# A nanobody against a bacterial N-acetyltransferase

The target is a bacterial N-acetyltransferase.

Target sequence: MAENYELIDNKERHQYEFHVEKYTPRIEYIKSINGEIFLTHTEVPAGLGGRGIGSQLVEKTLQDIERQQLRLVPLCPFIAGYIHKHPEWRRIVLRGVHV

Starting nanobody, numbered sequentially along the chain: QVQLVESGGGSVQAGGSLRLSCAASGNTSNISVYGWFRQAPGKEREGVAALLRSRGPTYYADSVKGRFTVSLDNAKNTVYLQMNSLKPEDTALYYCAAFVIARNPRTGAYTQSEYWGQGTQVTVSA

Plausible as they may look, all the structures and binding effects here are computed, and none has been measured.

## CDR3 and the target's strands

We begin with E114->T in the nanobody's CDR3. The glutamate lies against the target's S32 and I33 and hydrogen-bonds to the backbone of I33. Computed binding goes down sharply, and the start remains our working design. The variant has no reliable docked position, so we cannot read its contacts, but threonine may be too short to reach that backbone.

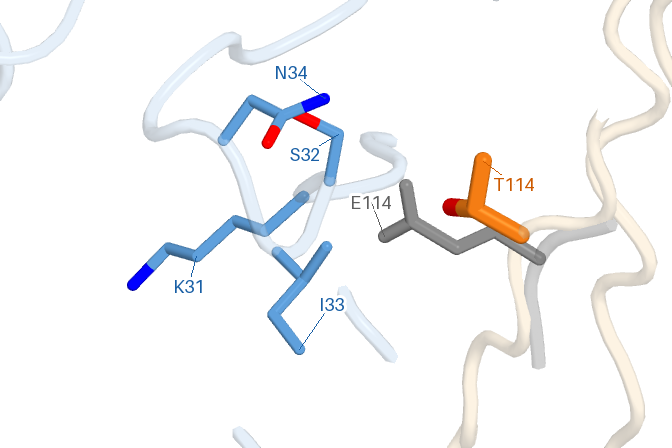
E114->T, overlaid on the earlier pose near target S32 and I33, with the old side chain gray, the new one orange and the target's residues blue. These views use one predicted model apiece and draw its polar contacts as dashes; the discussion ignores those that don't recur across predictions.

Now take two mutations together, L52->S in CDR2 and Q112->I in CDR3. The leucine rests on target T40 and L75, while the glutamine touches target I30 and hydrogen-bonds to the backbone of K31. The pair is predicted to bind far worse, and we drop it. Again the placement is uncertain. Serine offers less packing surface and isoleucine has no side-chain hydrogen bond to give, so either could be responsible.

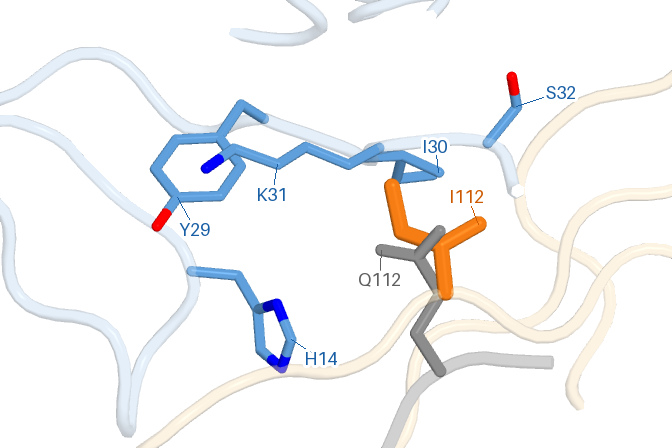
Q112->I, overlaid on the earlier pose beside target I30 and K31.

Next comes Y110->G, also in CDR3, where the tyrosine both leans on target R13 and hydrogen-bonds to it. The result is a large predicted gain, and this becomes the working design. The glycine's backbone now hydrogen-bonds to target H14 and to the backbone of E12. The nanobody's R103 and T107 also pick up hydrogen bonds with target R13. Removing the ring probably lets the loop settle close enough to use its main chain.

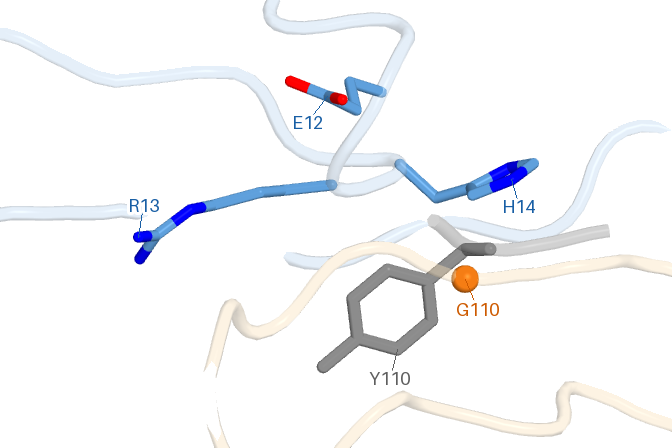
Y110->G beside target E12, R13 and H14.

On that background we try N30->S in CDR1 with R103->Y in CDR3. The asparagine has no lasting contact with the target, and the arginine bonds to the backbone of target R13. Computed binding is about the same, so neither is kept. The serine stays out of contact, and the tyrosine only brushes target R13, H14 and E28. The arginine's hydrogen bond seems dispensable here.

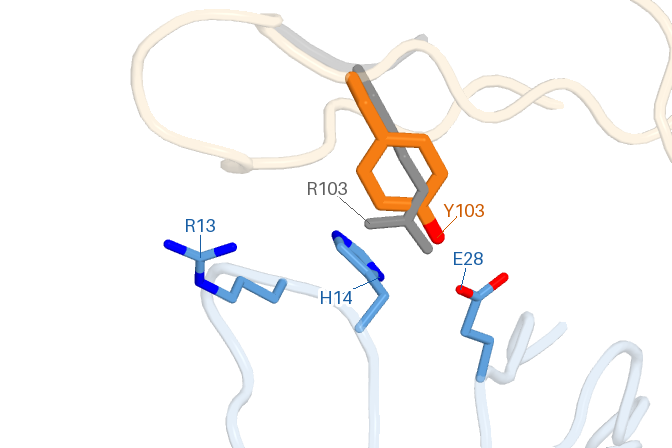
R103->Y near target R13, H14 and E28.

## The surface around target L75 and I30

In CDR2 we pair L52->R with T58->N. In the working design the leucine contacts target T40, and the threonine grazes L75. This design scores level with the working one, which stays. The arginine lies along target T40 and L75 and hydrogen-bonds to both backbones, the asparagine makes no stable contact, and the nanobody's P57 meets target C76. Arginine's long stem may stand in for leucine, but the extra bonds bring no net predicted benefit.

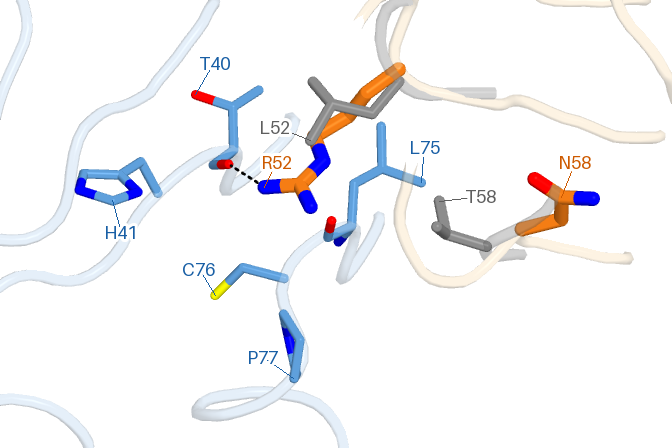
L52->R and T58->N near target T40, L75 and C76.

What about A50->M in CDR2 with Q112->D? The alanine sits against target L75, and the glutamine still has its contacts with I30 and the K31 backbone. Computed binding falls a long way, and we discard both. The methionine touches target F38 instead, while the aspartate bonds to H14 and keeps I30 but lets go of K31. The nanobody's F37 loses target E36, and its Y59 loses V73 and L94. Added bulk or the shorter side chain at 112 may shift the whole fit.

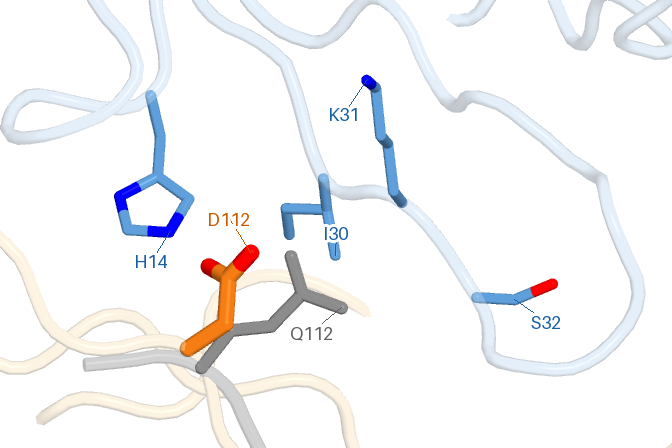
Q112->D among target H14, I30 and K31.

The next design combines P57->S and T58->A in CDR2. The proline has no consistent target contact, and the threonine only skims L75. It is predicted to bind better, so both mutations enter the working design. The serine barely reaches target L75, the alanine holds no contact, and the nanobody's framework F37 gains target N34. Those contacts explain little. Replacing proline may relax the loop, but we cannot separate the two mutations.

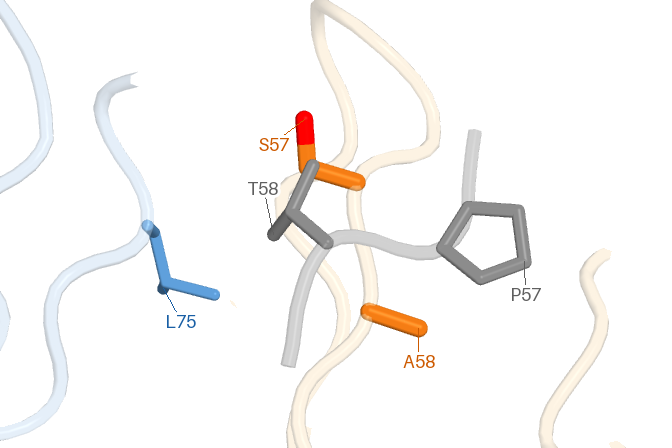
P57->S and T58->A near target L75.

Back in CDR3, consider F99->L with I101->V. The phenylalanine covers target I30, S32 and F38, and the isoleucine contacts H14 and I30. Together the mutations are expected to hurt badly, and we leave them behind. The leucine no longer reaches target S32, the valine misses H14, and the nanobody's F37 loses target N34. Both replacements are hydrophobic but smaller, which suggests that this patch needs enough volume to cover it.

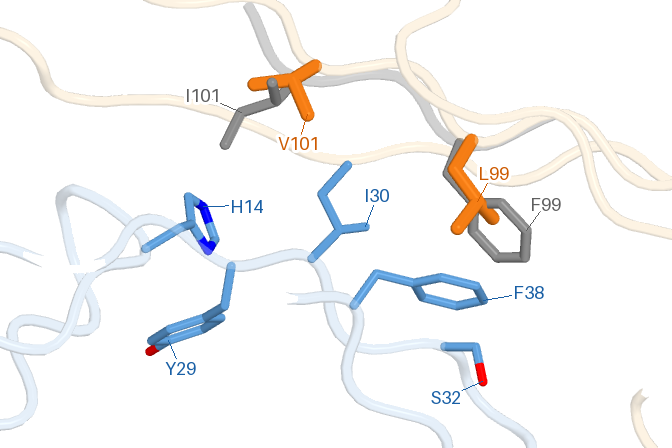
F99->L and I101->V against target H14, I30, S32 and F38.

Here is a single mutation, L52->M, at the leucine that now touches both target T40 and L75. There is no appreciable predicted change, and leucine stays. Methionine keeps both contacts, and the nanobody's R55 adds a hydrogen bond to the target's T40 backbone. As with arginine, a side chain long enough to span this spot seems sufficient.

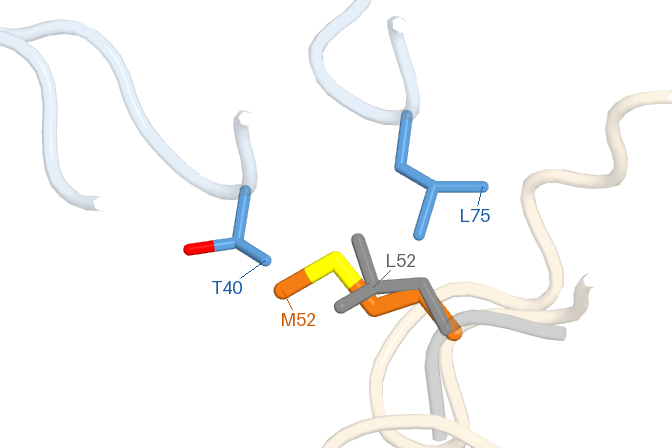
L52->M beside target T40 and L75.

Now we combine S32->R in the nanobody's CDR1 with E114->G. The serine lightly touches target I30 and T40, and the glutamate holds target S32 and I33. This scores far below the working design and is set aside. The arginine rests on target I30, and the nanobody's Q112 gains target H14, but the glycine makes no lasting contact and F37 loses target N34. Given the threonine result, losing the glutamate is a likely cause, though the arginine may contribute.

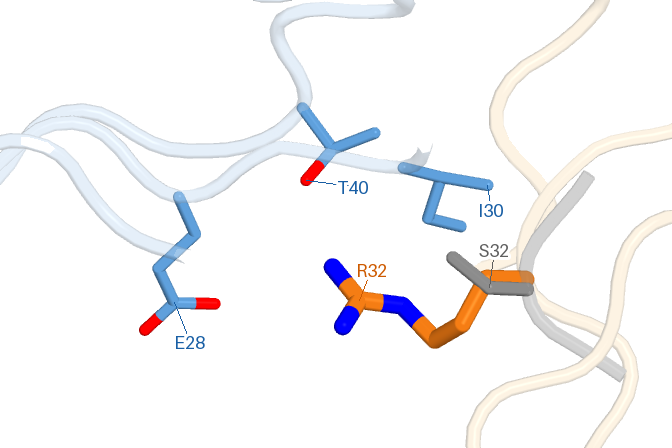
The nanobody's S32->R near target E28, I30 and T40.

We return to position 110 with G110->N. The glycine uses its backbone to bond with target E12 and H14. The predicted loss is large, so glycine remains. Asparagine keeps the E12 bond, adds one to the target's R13 backbone and presses against R13 and H14, but the H14 hydrogen bond goes. The nanobody's I101, F37 and Y59 lose target H14, N34 and V73, respectively. Tyrosine and asparagine both score well below glycine, suggesting that a side chain here hinders the loop's close approach.

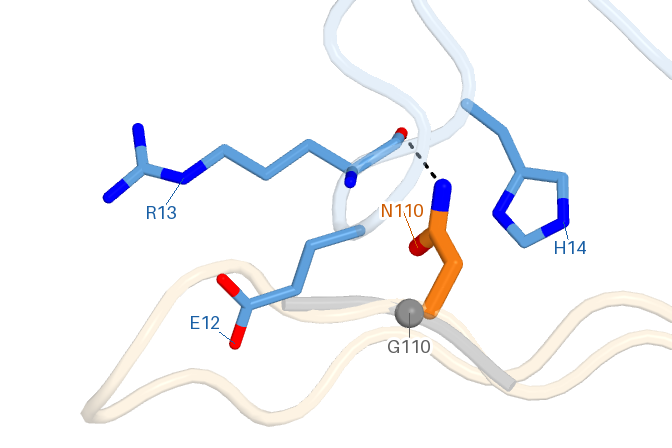
G110->N beside target E12, R13 and H14.

Next we have Y59->L in CDR2 with Q112->M. The tyrosine lies on target V73 and P74, and the glutamine bonds to the K31 backbone beside I30. Computed binding goes down, and the working design stands. Leucine adds target L75 and V97, methionine touches H14, I30 and K31, and the nanobody's Y60 and D62 engage target H98. Yet the K31 hydrogen bond disappears, as does packing by the nanobody's F37 and A50. Every replacement of Q112 comes with a predicted loss, which hints that its bond matters, although each has a partner mutation.

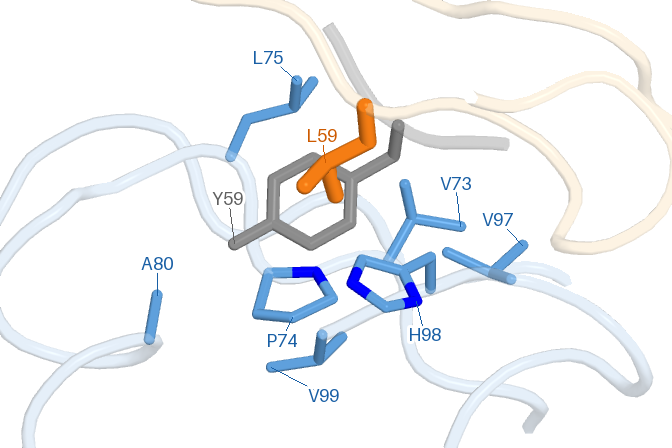
Y59->L near target V73, P74, L75 and V97.

Take V33->W in CDR1 with R103->W. The valine nestles against target F38 and L75, while the arginine bonds to the R13 backbone and forms a salt bridge with E28. This pair is predicted to bind much worse and is not kept. No dependable pose emerges. Since position 103 tolerates tyrosine, crowding at 33 is the more tempting explanation, but tryptophan at either site could be the trouble.

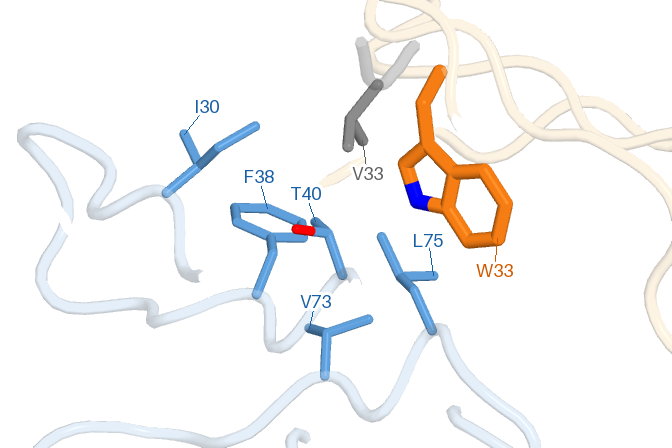
V33->W near target I30, F38 and L75.

## CDR2 near the target's helices

The mutation R55->V replaces a CDR2 arginine that leans on P77, in a helix of the target. Computed binding hardly moves, and we retain arginine. Valine makes only glancing contact with target P77, so that packing probably contributes little on this background.

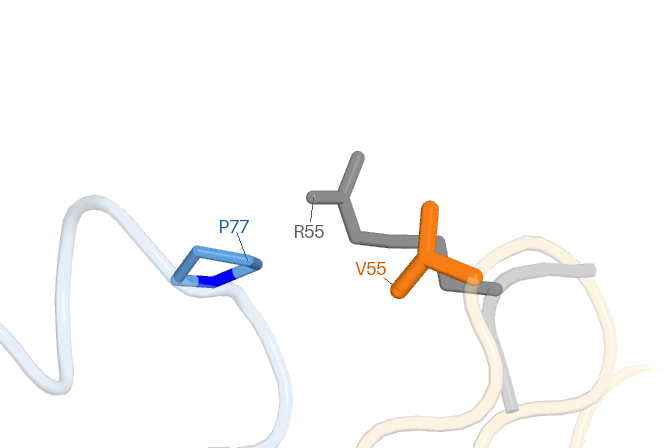
R55->V beside target P77.

Further along CDR2 we try S57->D and Y59->D. The serine just grazes target L75, and the tyrosine rests on V73 and P74. The pair is expected to help, and it becomes the working design. D57 now contacts target L75 and P77, while D59 keeps P74 and forms a salt bridge with R90. The nanobody's Y60 backbone also bonds to target R90, and its R55 bonds to the T40 and L75 backbones, although F37 loses target N34 and F99 loses I30. Pairing a negative charge with R90 plausibly outweighs those losses, but the credit belongs to the two mutations together.

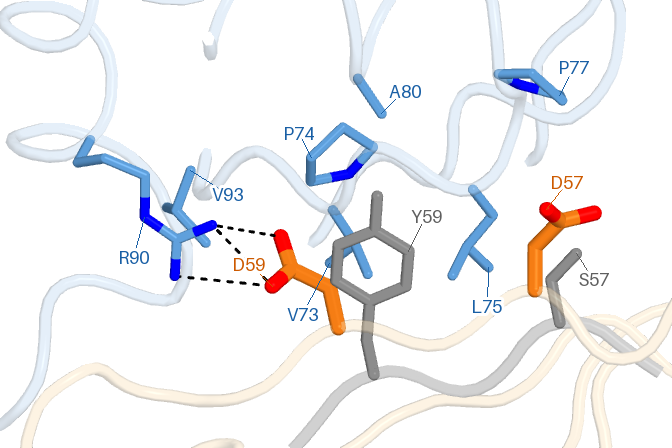
S57->D and Y59->D near target P74, L75, P77 and R90.

## CDR3 beside target E12 and R13

With A109->D we change a CDR3 alanine that touches target E12. Predicted binding is essentially unchanged, so alanine stays. The aspartate keeps that contact, while the nanobody's R103 loses its bond to the target's H14 backbone and its packing on E28. We might expect two neighboring acids to repel, but the carboxylates may have room to avoid each other.

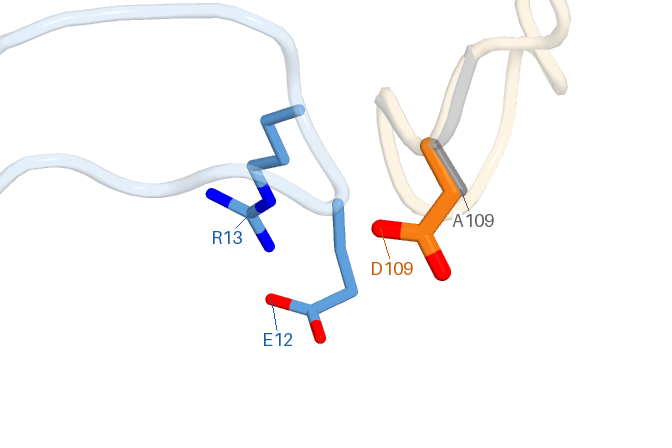
A109->D near target E12 and R13.

In the same loop, T107->W replaces a threonine whose backbone hydrogen-bonds to target R13. It scores about even with the working design and is not adopted. Tryptophan only brushes R13, and the nanobody's R103 gains a bond to the backbone of target Y29. The large ring apparently finds little to cover here.

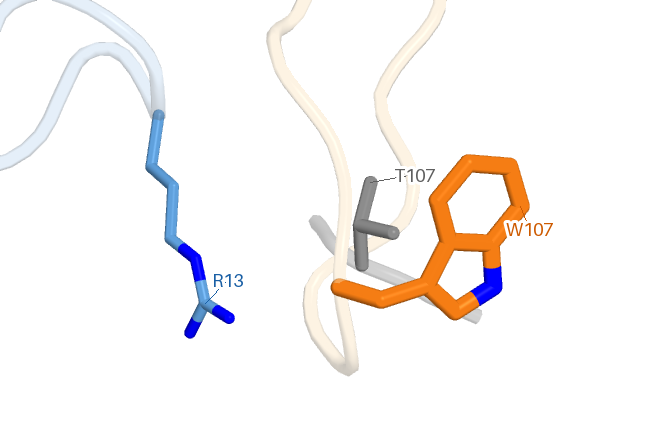
T107->W beside target R13.

## The whole interface

The best design overall carries Y110->G, P57->D (by way of serine), T58->A and Y59->D. It is predicted to bind far better than the start, with a confidently modelled interface.

Final sequence: QVQLVESGGGSVQAGGSLRLSCAASGNTSNISVYGWFRQAPGKEREGVAALLRSRGDADYADSVKGRFTVSLDNAKNTVYLQMNSLKPEDTALYYCAAFVIARNPRTGAGTQSEYWGQGTQVTVSA

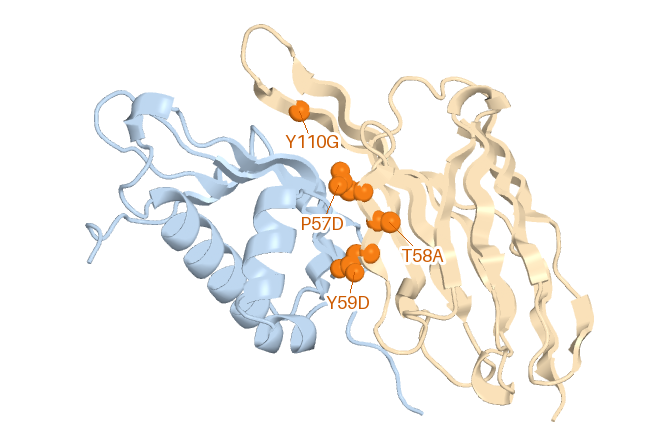
The final complex, with the target pale blue, the nanobody pale orange and the side chains that differ from the start shown as orange spheres.

So what does this target want? The clearest preference in the predictions is glycine at nanobody position 110, where the backbone meets target E12 and H14. They also favor keeping E114 and, less certainly, Q112, long polar side chains that reach the backbone of target I33 and K31.

In the middle, the predictions favor hydrophobic residues of the original sizes: small V33 and A50 against target F38 and L75, and larger F99 and I101 over F38, S32, I30 and H14. Position 52 accepts leucine, methionine or arginine against target T40 and L75. Nearby, the favored combination has aspartates at 57 and 59, with D59 and framework D62 forming salt bridges to target R90.

Nanobody positions 55, 103, 107 and 109 each tolerate a substitution without a predicted gain. The predictions argue against a side chain at 110 or a short one at 114. On the weaker evidence of paired mutations, they also discourage replacing Q112, enlarging 33 or 50, and shrinking 99 and 101.